# A nanobody at the surface of a BrnT family toxin

The target was a bacterial toxin of the BrnT family: METVFRWDQAKARSNLRRHGVTFEEAASVFRDTLSVTIGDPLHSAEEDRFVTIGRSSRNRTLVVVHLDIRDAIRIISARLAARRERREYEEGTP

The starting nanobody was: QVQLVESGGGLVQAGDSLRLSCAASGRNPVIYAMGWFRQAPGKERERVASIFLPLDSLDYADSVKGRFTISRDNAKRTLYLQMNTLKPEDTAVYYCAAIALYNNMYWGQGTQVTVSS

Backbone model:
């Protein structure tokens, strides 16, 4: 079963320029069975937003911001995890 | 342990302003969302305002849009809620909340806001 990923091309280009991460690499984080997804239960109303932290196909720890829309994942931004984020992710992973 | 402490509540008249503060102390984990909730007697707790930190995205309940402003001072580890043009319907205990990795959620003990007509 294949997960569908979507994104705005202009947003993907801006993200690569600012953060050095393609959205293709960001999508690979969702194959990491140890990835952690954080919902925003504080969010009111519109779209459910999520942060997923995990290892990419390039063996980097990424922070990926996304929406889950029915059967697709819409990637909004992606960046390398900061040192503190990576440490917290690695220390909590079983 | 992260501890959240709200302050700035009190008794005010309709039309007045108040500024609530939520100071964090103890451990300083990476926080991914923060916000304010309120609960009036006999009612369910409702979301008031929130920040989704990875995007700096703000969200407000319809009942407070245009009157309340959420903001944050990272240096002081403090979240604020500026409440303008207060109404008796805003009377509630106001709670601060924060979300860290692995969906760890932290709550303050609350501060009372009472708005008289």
């Amino acid at each position: 079963m294949e997960t569908v990923f979507r994104w705005d091309q202009a947003k993907a280009r801006s993200n690569l320029r600012r953060h050095g991460v393609t959205f293709e690499e960001a999508a690979s984080v969702f194959r990491d069975t140890l990835s952690v997804t954080i919902g925003d239960p504080l969010h009111s109303a519109e779209e459910d937003r999520f942060v997923t932290i995990g290892r990419s196909s390039r063996n980097r720890t990424l922070v990926v911001v996304h929406l889950d829309i029915r059967d697709a994942i819409r990637i909004i931004s992606a960046r390398l995890a900061a040192r503190r984020e990576r440490r917290e992710y690695e220390e909590g992973t079983p | 342990q992260v501890q959240l402490v709200e302050s700035g509540g009190g008794l005010v008249q309709a039309g007045d302003s108040l500024r609530l503060s939520c100071a964090a102390s103890g451990r300083n984990p990476v926080i991914y969302a923060m916000g304010w909730f309120r609960q009036a007697p006999g009612k369910e707790r409702e979301r008031v305002a929130s920040i989704f930190l990875p995007l700096d995205s703000l969200d407000y309940a319809d009942s407070v849009k245009g009157r309340f402003t959420i903001s944050r001072d990272n240096a002081k580890r403090t979240l604020y809620l500026q409440m303008n043009t207060l109404k008796p319907e805003d009377t509630a205990v106001y709670y601060c909340a924060a979300i860290a990795l692995y969906n760890n959620m932290y709550w303050g003990q609350g501060t009372q806001v009472t708005v008289s007509s």

Residues are numbered sequentially along each chain, not by an antibody scheme. The site spanned the target's sheet (V36, I38, R49, V51, I53, V65, I76), a loop from G39 to S44, and a helix running from R84 to G92. The nanobody's CDR1 met the helix and sheet, CDR2 the sheet and loop, and CDR3 all three.

Every structure and every effect on binding described here was computed by a model, not measured. Each variant was built on the best design so far, called the baseline, and compared with it. Edits always refer to binder residues.

## CDR1 and CDR2 around the sheet

With L55R and D59I, the modelled interaction became far weaker. Binder L55 had packed against target V65 and I76, while binder D59 had hydrogen-bonded to target S44. The variant had no reliable placement, so its new contacts were unknown. A long cation near target R49 may have been unwelcome, but the two edits could not be separated.

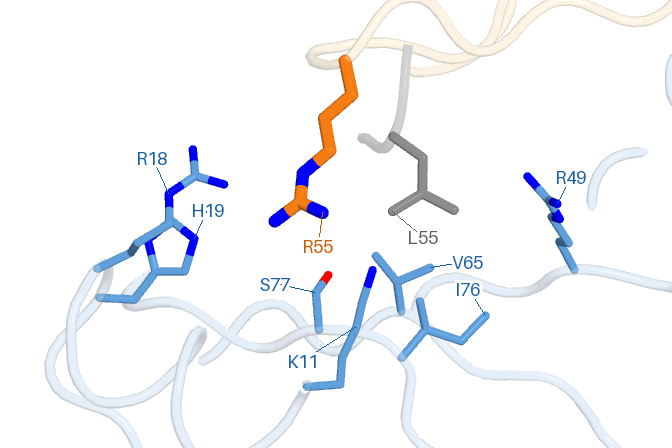
L55R, with the variant laid onto the earlier design's pose, near target R49, V65 and I76 (old side chain gray, new one orange, target residues blue). These views use one predicted model apiece and draw its polar contacts as dashes; the discussion ignores those that don't recur across predictions.

V30P with Y32D also had a strongly negative predicted effect. The backbone of binder V30 had hydrogen-bonded to target E88, and binder Y32 had covered target I38, V51 and I53. The model found no dependable pose. Proline lacks a backbone NH and aspartate suits a hydrophobic patch poorly, so either could have been responsible.

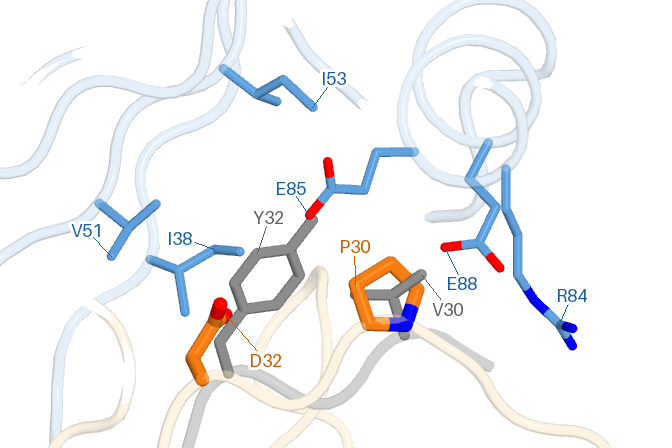
V30P and Y32D beside target I38, V51, I53 and the R84–E88 stretch.

The variant carrying V30I and G35A underperformed in silico. Binder I30 kept valine's contacts with target R84, E85 and E88. Binder G35 had only grazed target L42, whereas A35 packed against target P41. Meanwhile binder S50 lost its hold on target L42, and binder D59 its bond to the target S44 backbone, suggesting that the added methyl group disturbed the loop's seating.

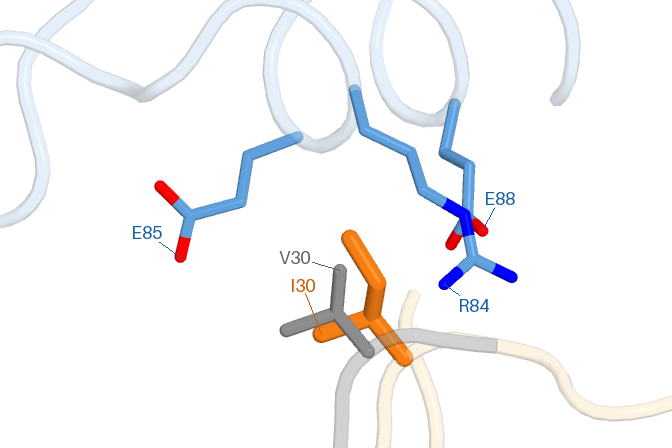
V30I beside target R84, E85 and E88.

P54T and D59E made the nanobody much less likely to bind, by the model. Binder P54 had rested on target V51, and D59 had bonded to both the side chain and backbone of target S44. No trustworthy pose emerged. Losing proline's rigidity or lengthening the acid might each have upset CDR2.

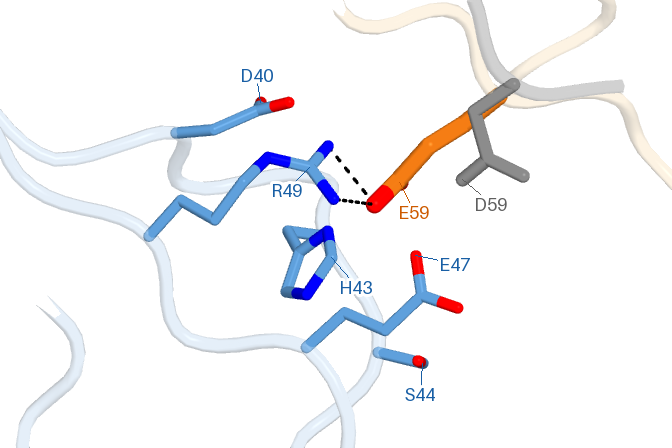
D59E near target D40, H43, S44, E47 and R49.

## The target loop around P41 and L42

D59L with I99L left the modelled interaction about unchanged, and the baseline stayed. Binder L59 traded the hydrogen bonds to target S44 for packing on target H43 and A45. In CDR3, binder position 99 shifted from target P41 and L42 to I38. The S44 bonds therefore seemed dispensable, at least when other contacts replaced them.

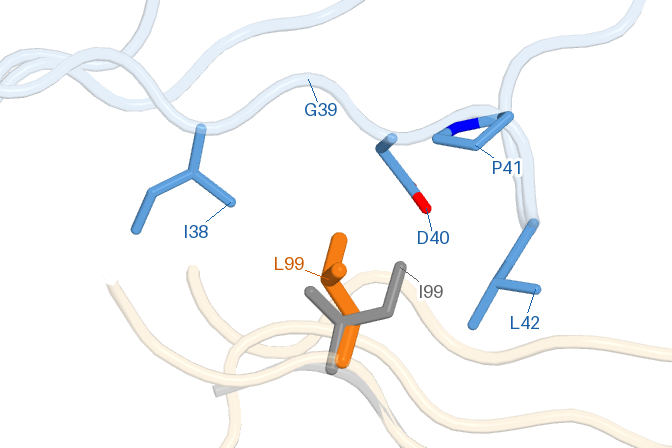
I99L beside target residues I38 to L42.

The predicted effect of N28T and I99V was neutral too, and neither was kept. Binder T28 preserved the hydrogen bond to target R84, as expected for a bond made through the binder's backbone. The smaller V99 still reached target P41 and L42, although binder framework residue R47 stopped packing on L42.

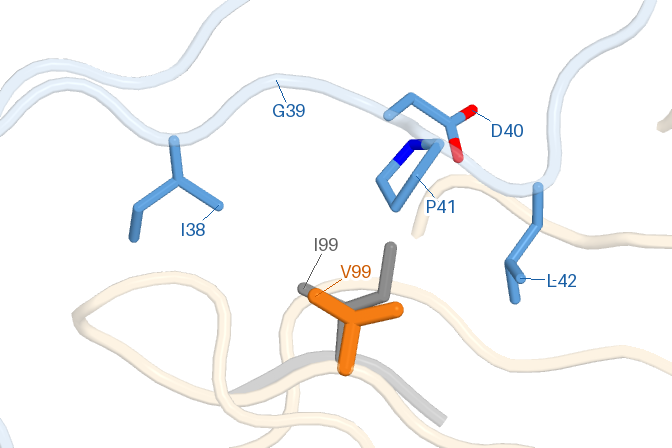
I99V near target P41 and L42.

When P54A accompanied I99L, the modelled interaction weakened. Binder A54 only brushed target V51 and V65, where proline had packed on V51. Binder L99 lay against target I38 and P41 instead of P41 and L42. Because I99L had already appeared in a neutral variant, the loss of proline was the likelier cause.

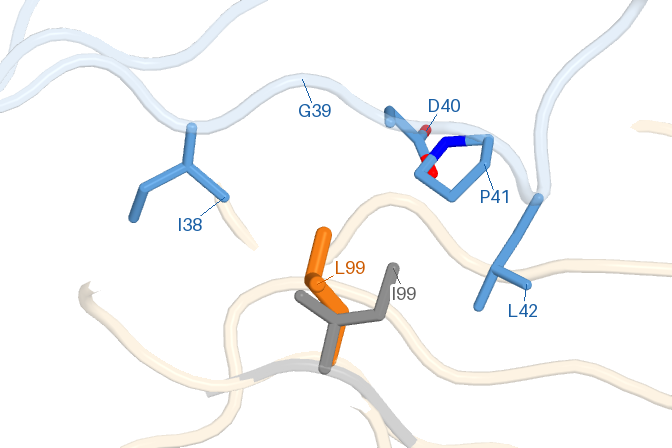
I99L alongside target I38, G39 and P41.

## The helix and the region around R49

V30N with D59W fell far below the baseline in silico. Binder V30 had packed along target R84, E85 and E88, and D59 had bonded to target S44, but the variant could not be placed with confidence. Asparagine offered less nonpolar surface to the helix, and tryptophan may have been too bulky beside the loop.

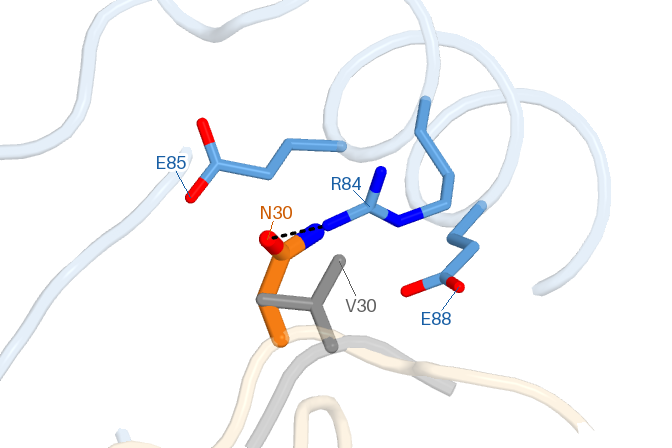
V30N next to target R84, E85 and E88.

S57E with L101M had a positive predicted effect, and this variant became the baseline. Binder S57 had hydrogen-bonded to target R49; E57 packed against it and formed a salt bridge. Binder M101 gave up target V36, kept I38, E88 and Y89, and added I53 and E85, although binder Y102 lost its bond to the target T93 backbone. Both the charge pairing and a flexible side chain reaching between sheet and helix plausibly helped.

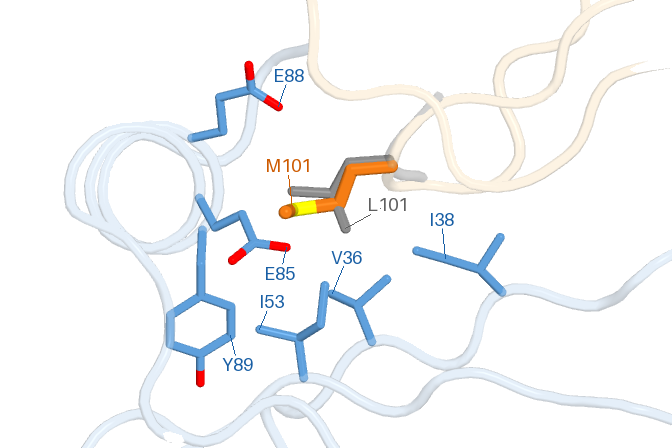
L101M among target V36, I38, I53, E85, E88 and Y89.

I99F and Y102D left the nanobody about as likely to bind, by the model, and were not adopted. Binder F99 spread over target I38, G39 and P41, leaving L42. Binder D102 lost tyrosine's packing on target V36 and G92 and its bond to the Y89 backbone, and hardly reached E88. At target L42, binder M105 took over from binder R47. Gains near the loop may have offset the missing ring.

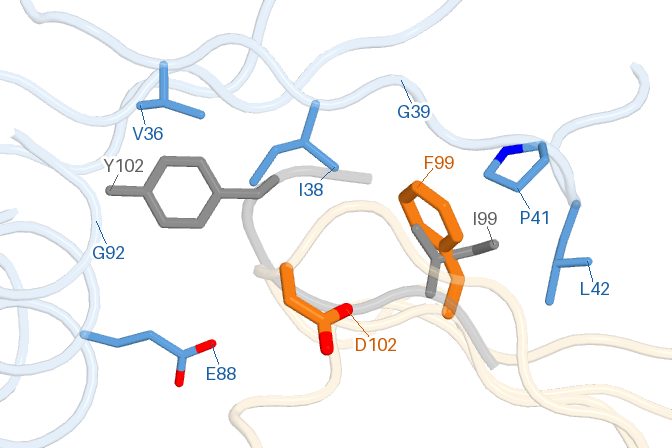
I99F and Y102D with target V36, I38, P41, L42, E88 and G92.

F52L with Y102F gave a weaker modelled interaction. Binder F52 had covered target D40, R49, F50, V51 and V65, but leucine retained only R49. Binder F102 still packed on target V36 and G92 and added T93, while losing the bond to the Y89 backbone. The shrunken contact at position 52 looked like the larger cost.

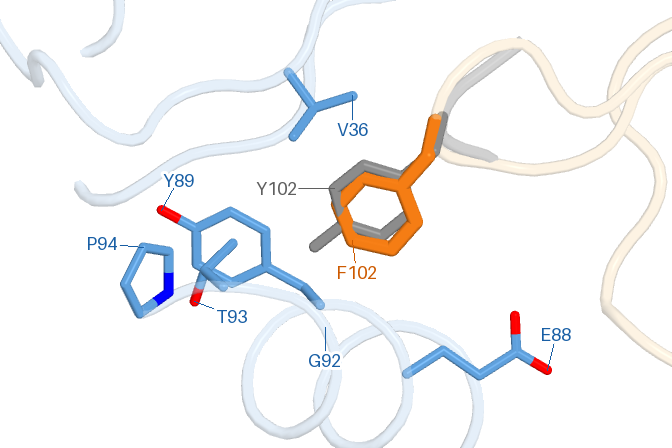
Y102F near target V36, Y89, G92 and T93.

L58P and the reversion M101L underperformed in silico. Binder position 58 made no lasting target contact as either residue. Binder L101 regained target V36 but left E85 and Y89, and binder Y32 lost a hydrogen bond to target E85. This fitted a preference for methionine, though proline could also have altered CDR2.

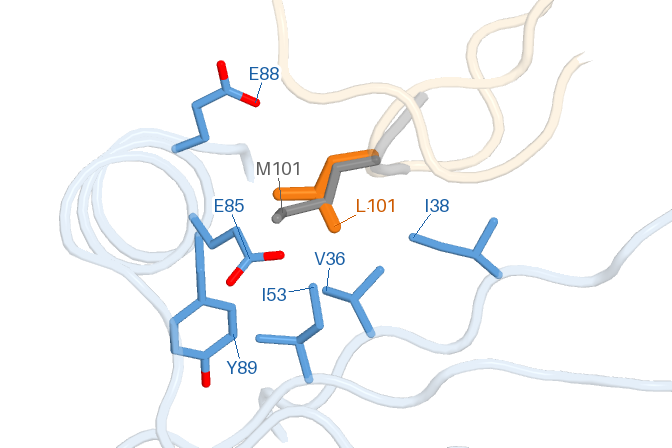
M101L between target V36, I38, I53 and the E85–Y89 stretch.

## The helix end and the face of the sheet

With I31F and Y102W, the modelled interaction grew stronger, and both edits were carried forward. Neither residue at binder position 31 touched the target consistently. Binder W102 kept target V36 and G92 and packed on Y89 and T93, in place of tyrosine's bond to the Y89 backbone. Binder N103 gained packing on target I38, while binder V30 and P54 lost theirs on target E88 and V51, respectively. The broader ring probably filled the space at the helix end better, though an indirect effect of F31 remained possible.

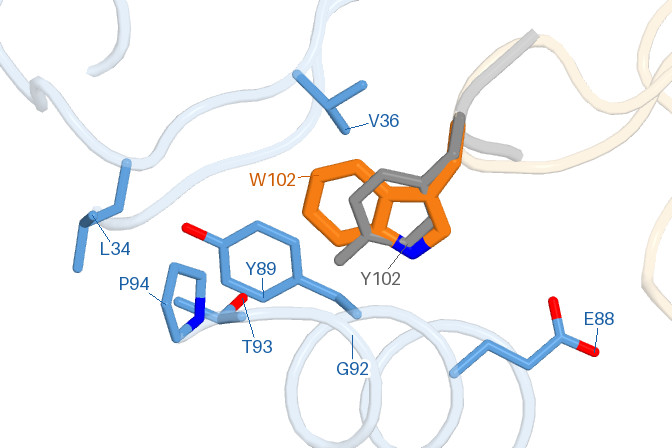
Y102W among target L34, V36, Y89, G92 and T93.

The predicted effect of P29R, F52Y and W102S was sharply negative. Binder R29 formed a salt bridge with target E88, which proline had scarcely touched. However, binder Y52 lost target V65, and S102 merely skimmed target V36, I38 and T93. The new charge pair apparently could not make up for the lost aromatic packing.

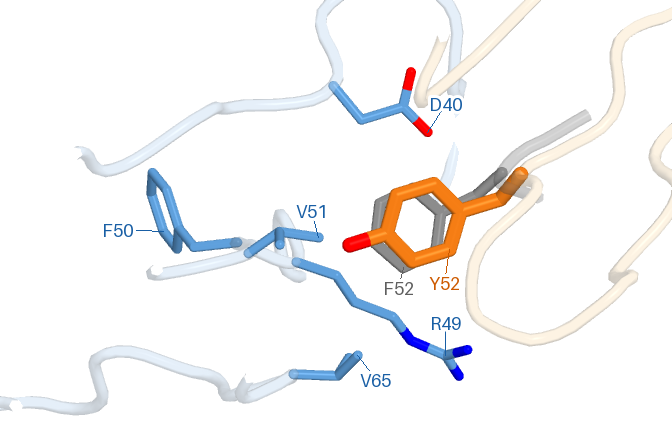
F52Y beside target D40, R49, F50, V51 and V65.

P29H, G35K and F52N left the design far less likely to bind, by the model. Binder H29 gained a hydrogen bond to target E88, and K35 a salt bridge to target D40. Yet binder N52 only grazed target R49, giving up phenylalanine's broad footprint, and binder S50 and I99 stopped packing on target L42 and P41, respectively. Again, added polar contacts seemed a poor exchange for packing.

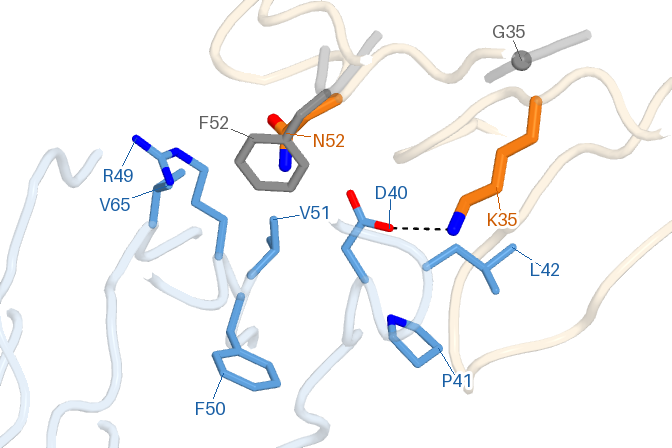
F52N and G35K near target D40, P41, L42, R49, V51 and V65.

## CDR1 along the helix, and the neighboring loops

N28T, P29V and A33V together outperformed the baseline in silico and replaced it. Binder T28 packed on target R84 instead of bonding to it through the backbone. Binder V29 and V33 turned glancing contacts into packing on target E88 and D40, respectively. Binder P54 regained target V51, although binder Y32 left target I53 and binder N103 lost its bond to target G39. N28T had earlier been part of a neutral variant, so the valines may have mattered more, perhaps by fitting snugly against the carbon portions of the acidic side chains.

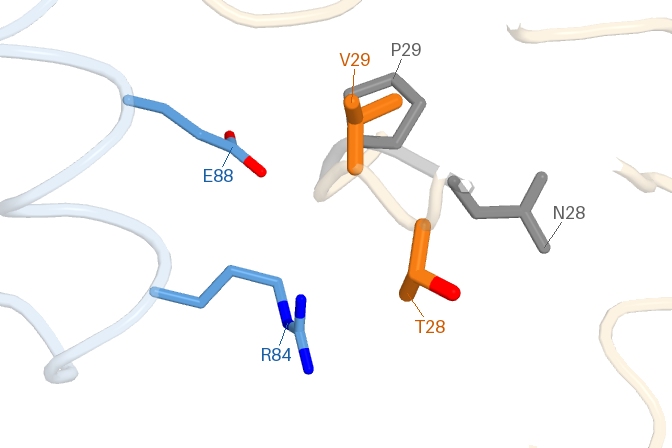
N28T and P29V beside target R84 and E88.

Combining Y32W, F52Y and D59N weakened the modelled interaction greatly. Binder Y32 had packed on target I38, V51 and E85 and hydrogen-bonded to E85. Binder F52 had covered target R49, F50, V51 and V65, and D59 had rested on target H43. No credible pose was obtained. Enlarging both aromatics may have crowded the sheet, but no single edit could be blamed.

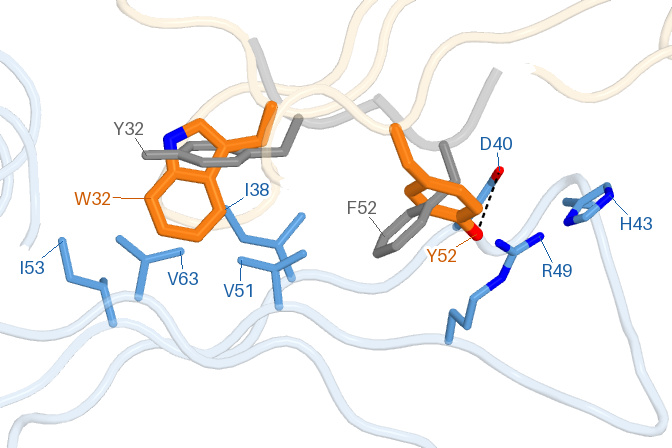
F52Y and Y32W near target I38, D40, R49, V51 and I53.

L55D with I99V performed on a par with the baseline in silico, so the baseline was retained. Binder D55 exchanged packing on target V65 and I76 for packing and a salt bridge with target R49, while V99 kept isoleucine's contact with target P41. Binder F52 lost target V65, and binder Y32 regained target I53. The charge pair seemed roughly to repay the lost hydrophobic contact.

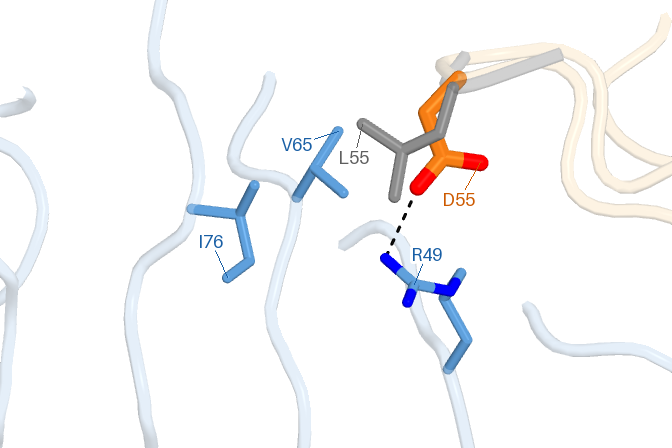
L55D near target R49, V65 and I76.

V29I, I99V and M101L had a negative predicted effect. Binder I29 and V99 kept their predecessors' contacts with target E88 and P41. Binder L101 again picked up target V36 and lost E85, while binder E57 stopped packing on target R49 and binder W102 lost a bond to the target E88 backbone. Since I99V had twice been tolerated and M101L had appeared in another weaker variant, leucine was the main suspect.

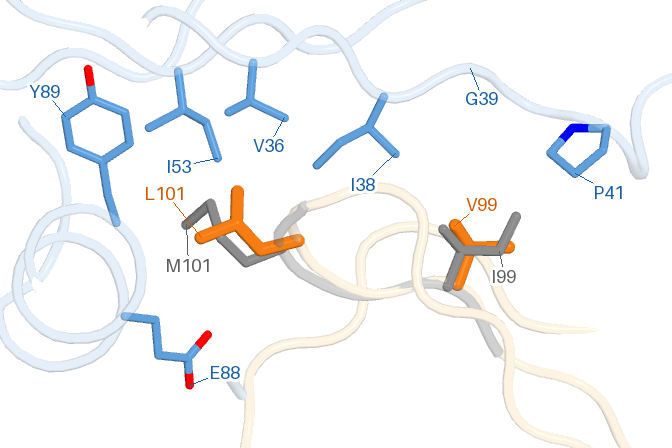
M101L and I99V with target V36, I38, P41, I53, E88 and Y89.

## The whole interface

The best design carried N28T, P29V, I31F, A33V, S57E, L101M and Y102W. It far outperformed the starting nanobody in silico, and its interface was predicted with confidence.

Its sequence was: QVQLVESGGGLVQAGDSLRLSCAASGRTVVFYVMGWFRQAPGKERERVASIFLPLDELDYADSVKGRFTISRDNAKRTLYLQMNTLKPEDTAVYYCAAIAMWNNMYWGQGTQVTVSS

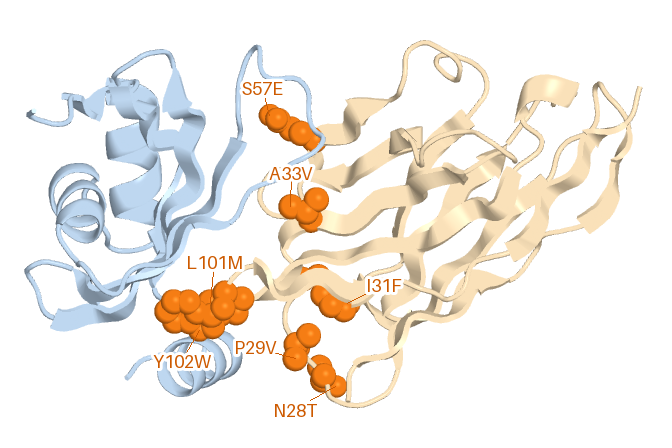
The whole final complex, with the target pale blue, the binder pale orange and side chains that differ from the start as orange spheres.

Although edits were never tested alone, the predictions favored broad packing on the target's sheet and helix. On the binder, that meant phenylalanine at 52 and proline at 54 over target V51 and V65, tyrosine at 32 by target I38 and E85, methionine at 101 between target I53 and the helix, and tryptophan at 102 against target V36 and Y89. They also favored compact valines at binder 29, 30 and 33, and glutamate at 57 paired with target R49. Binder position 99 accepted several hydrophobic side chains, and 55 accepted leucine or aspartate.

The predictions argued against replacing binder Y32, F52 or P54, enlarging G35, or returning 101 to leucine. Binder position 59 called for caution, since only leucine appeared in a variant that held level. Above all, they disfavored giving up aromatic packing on the sheet in return for salt bridges or hydrogen bonds elsewhere.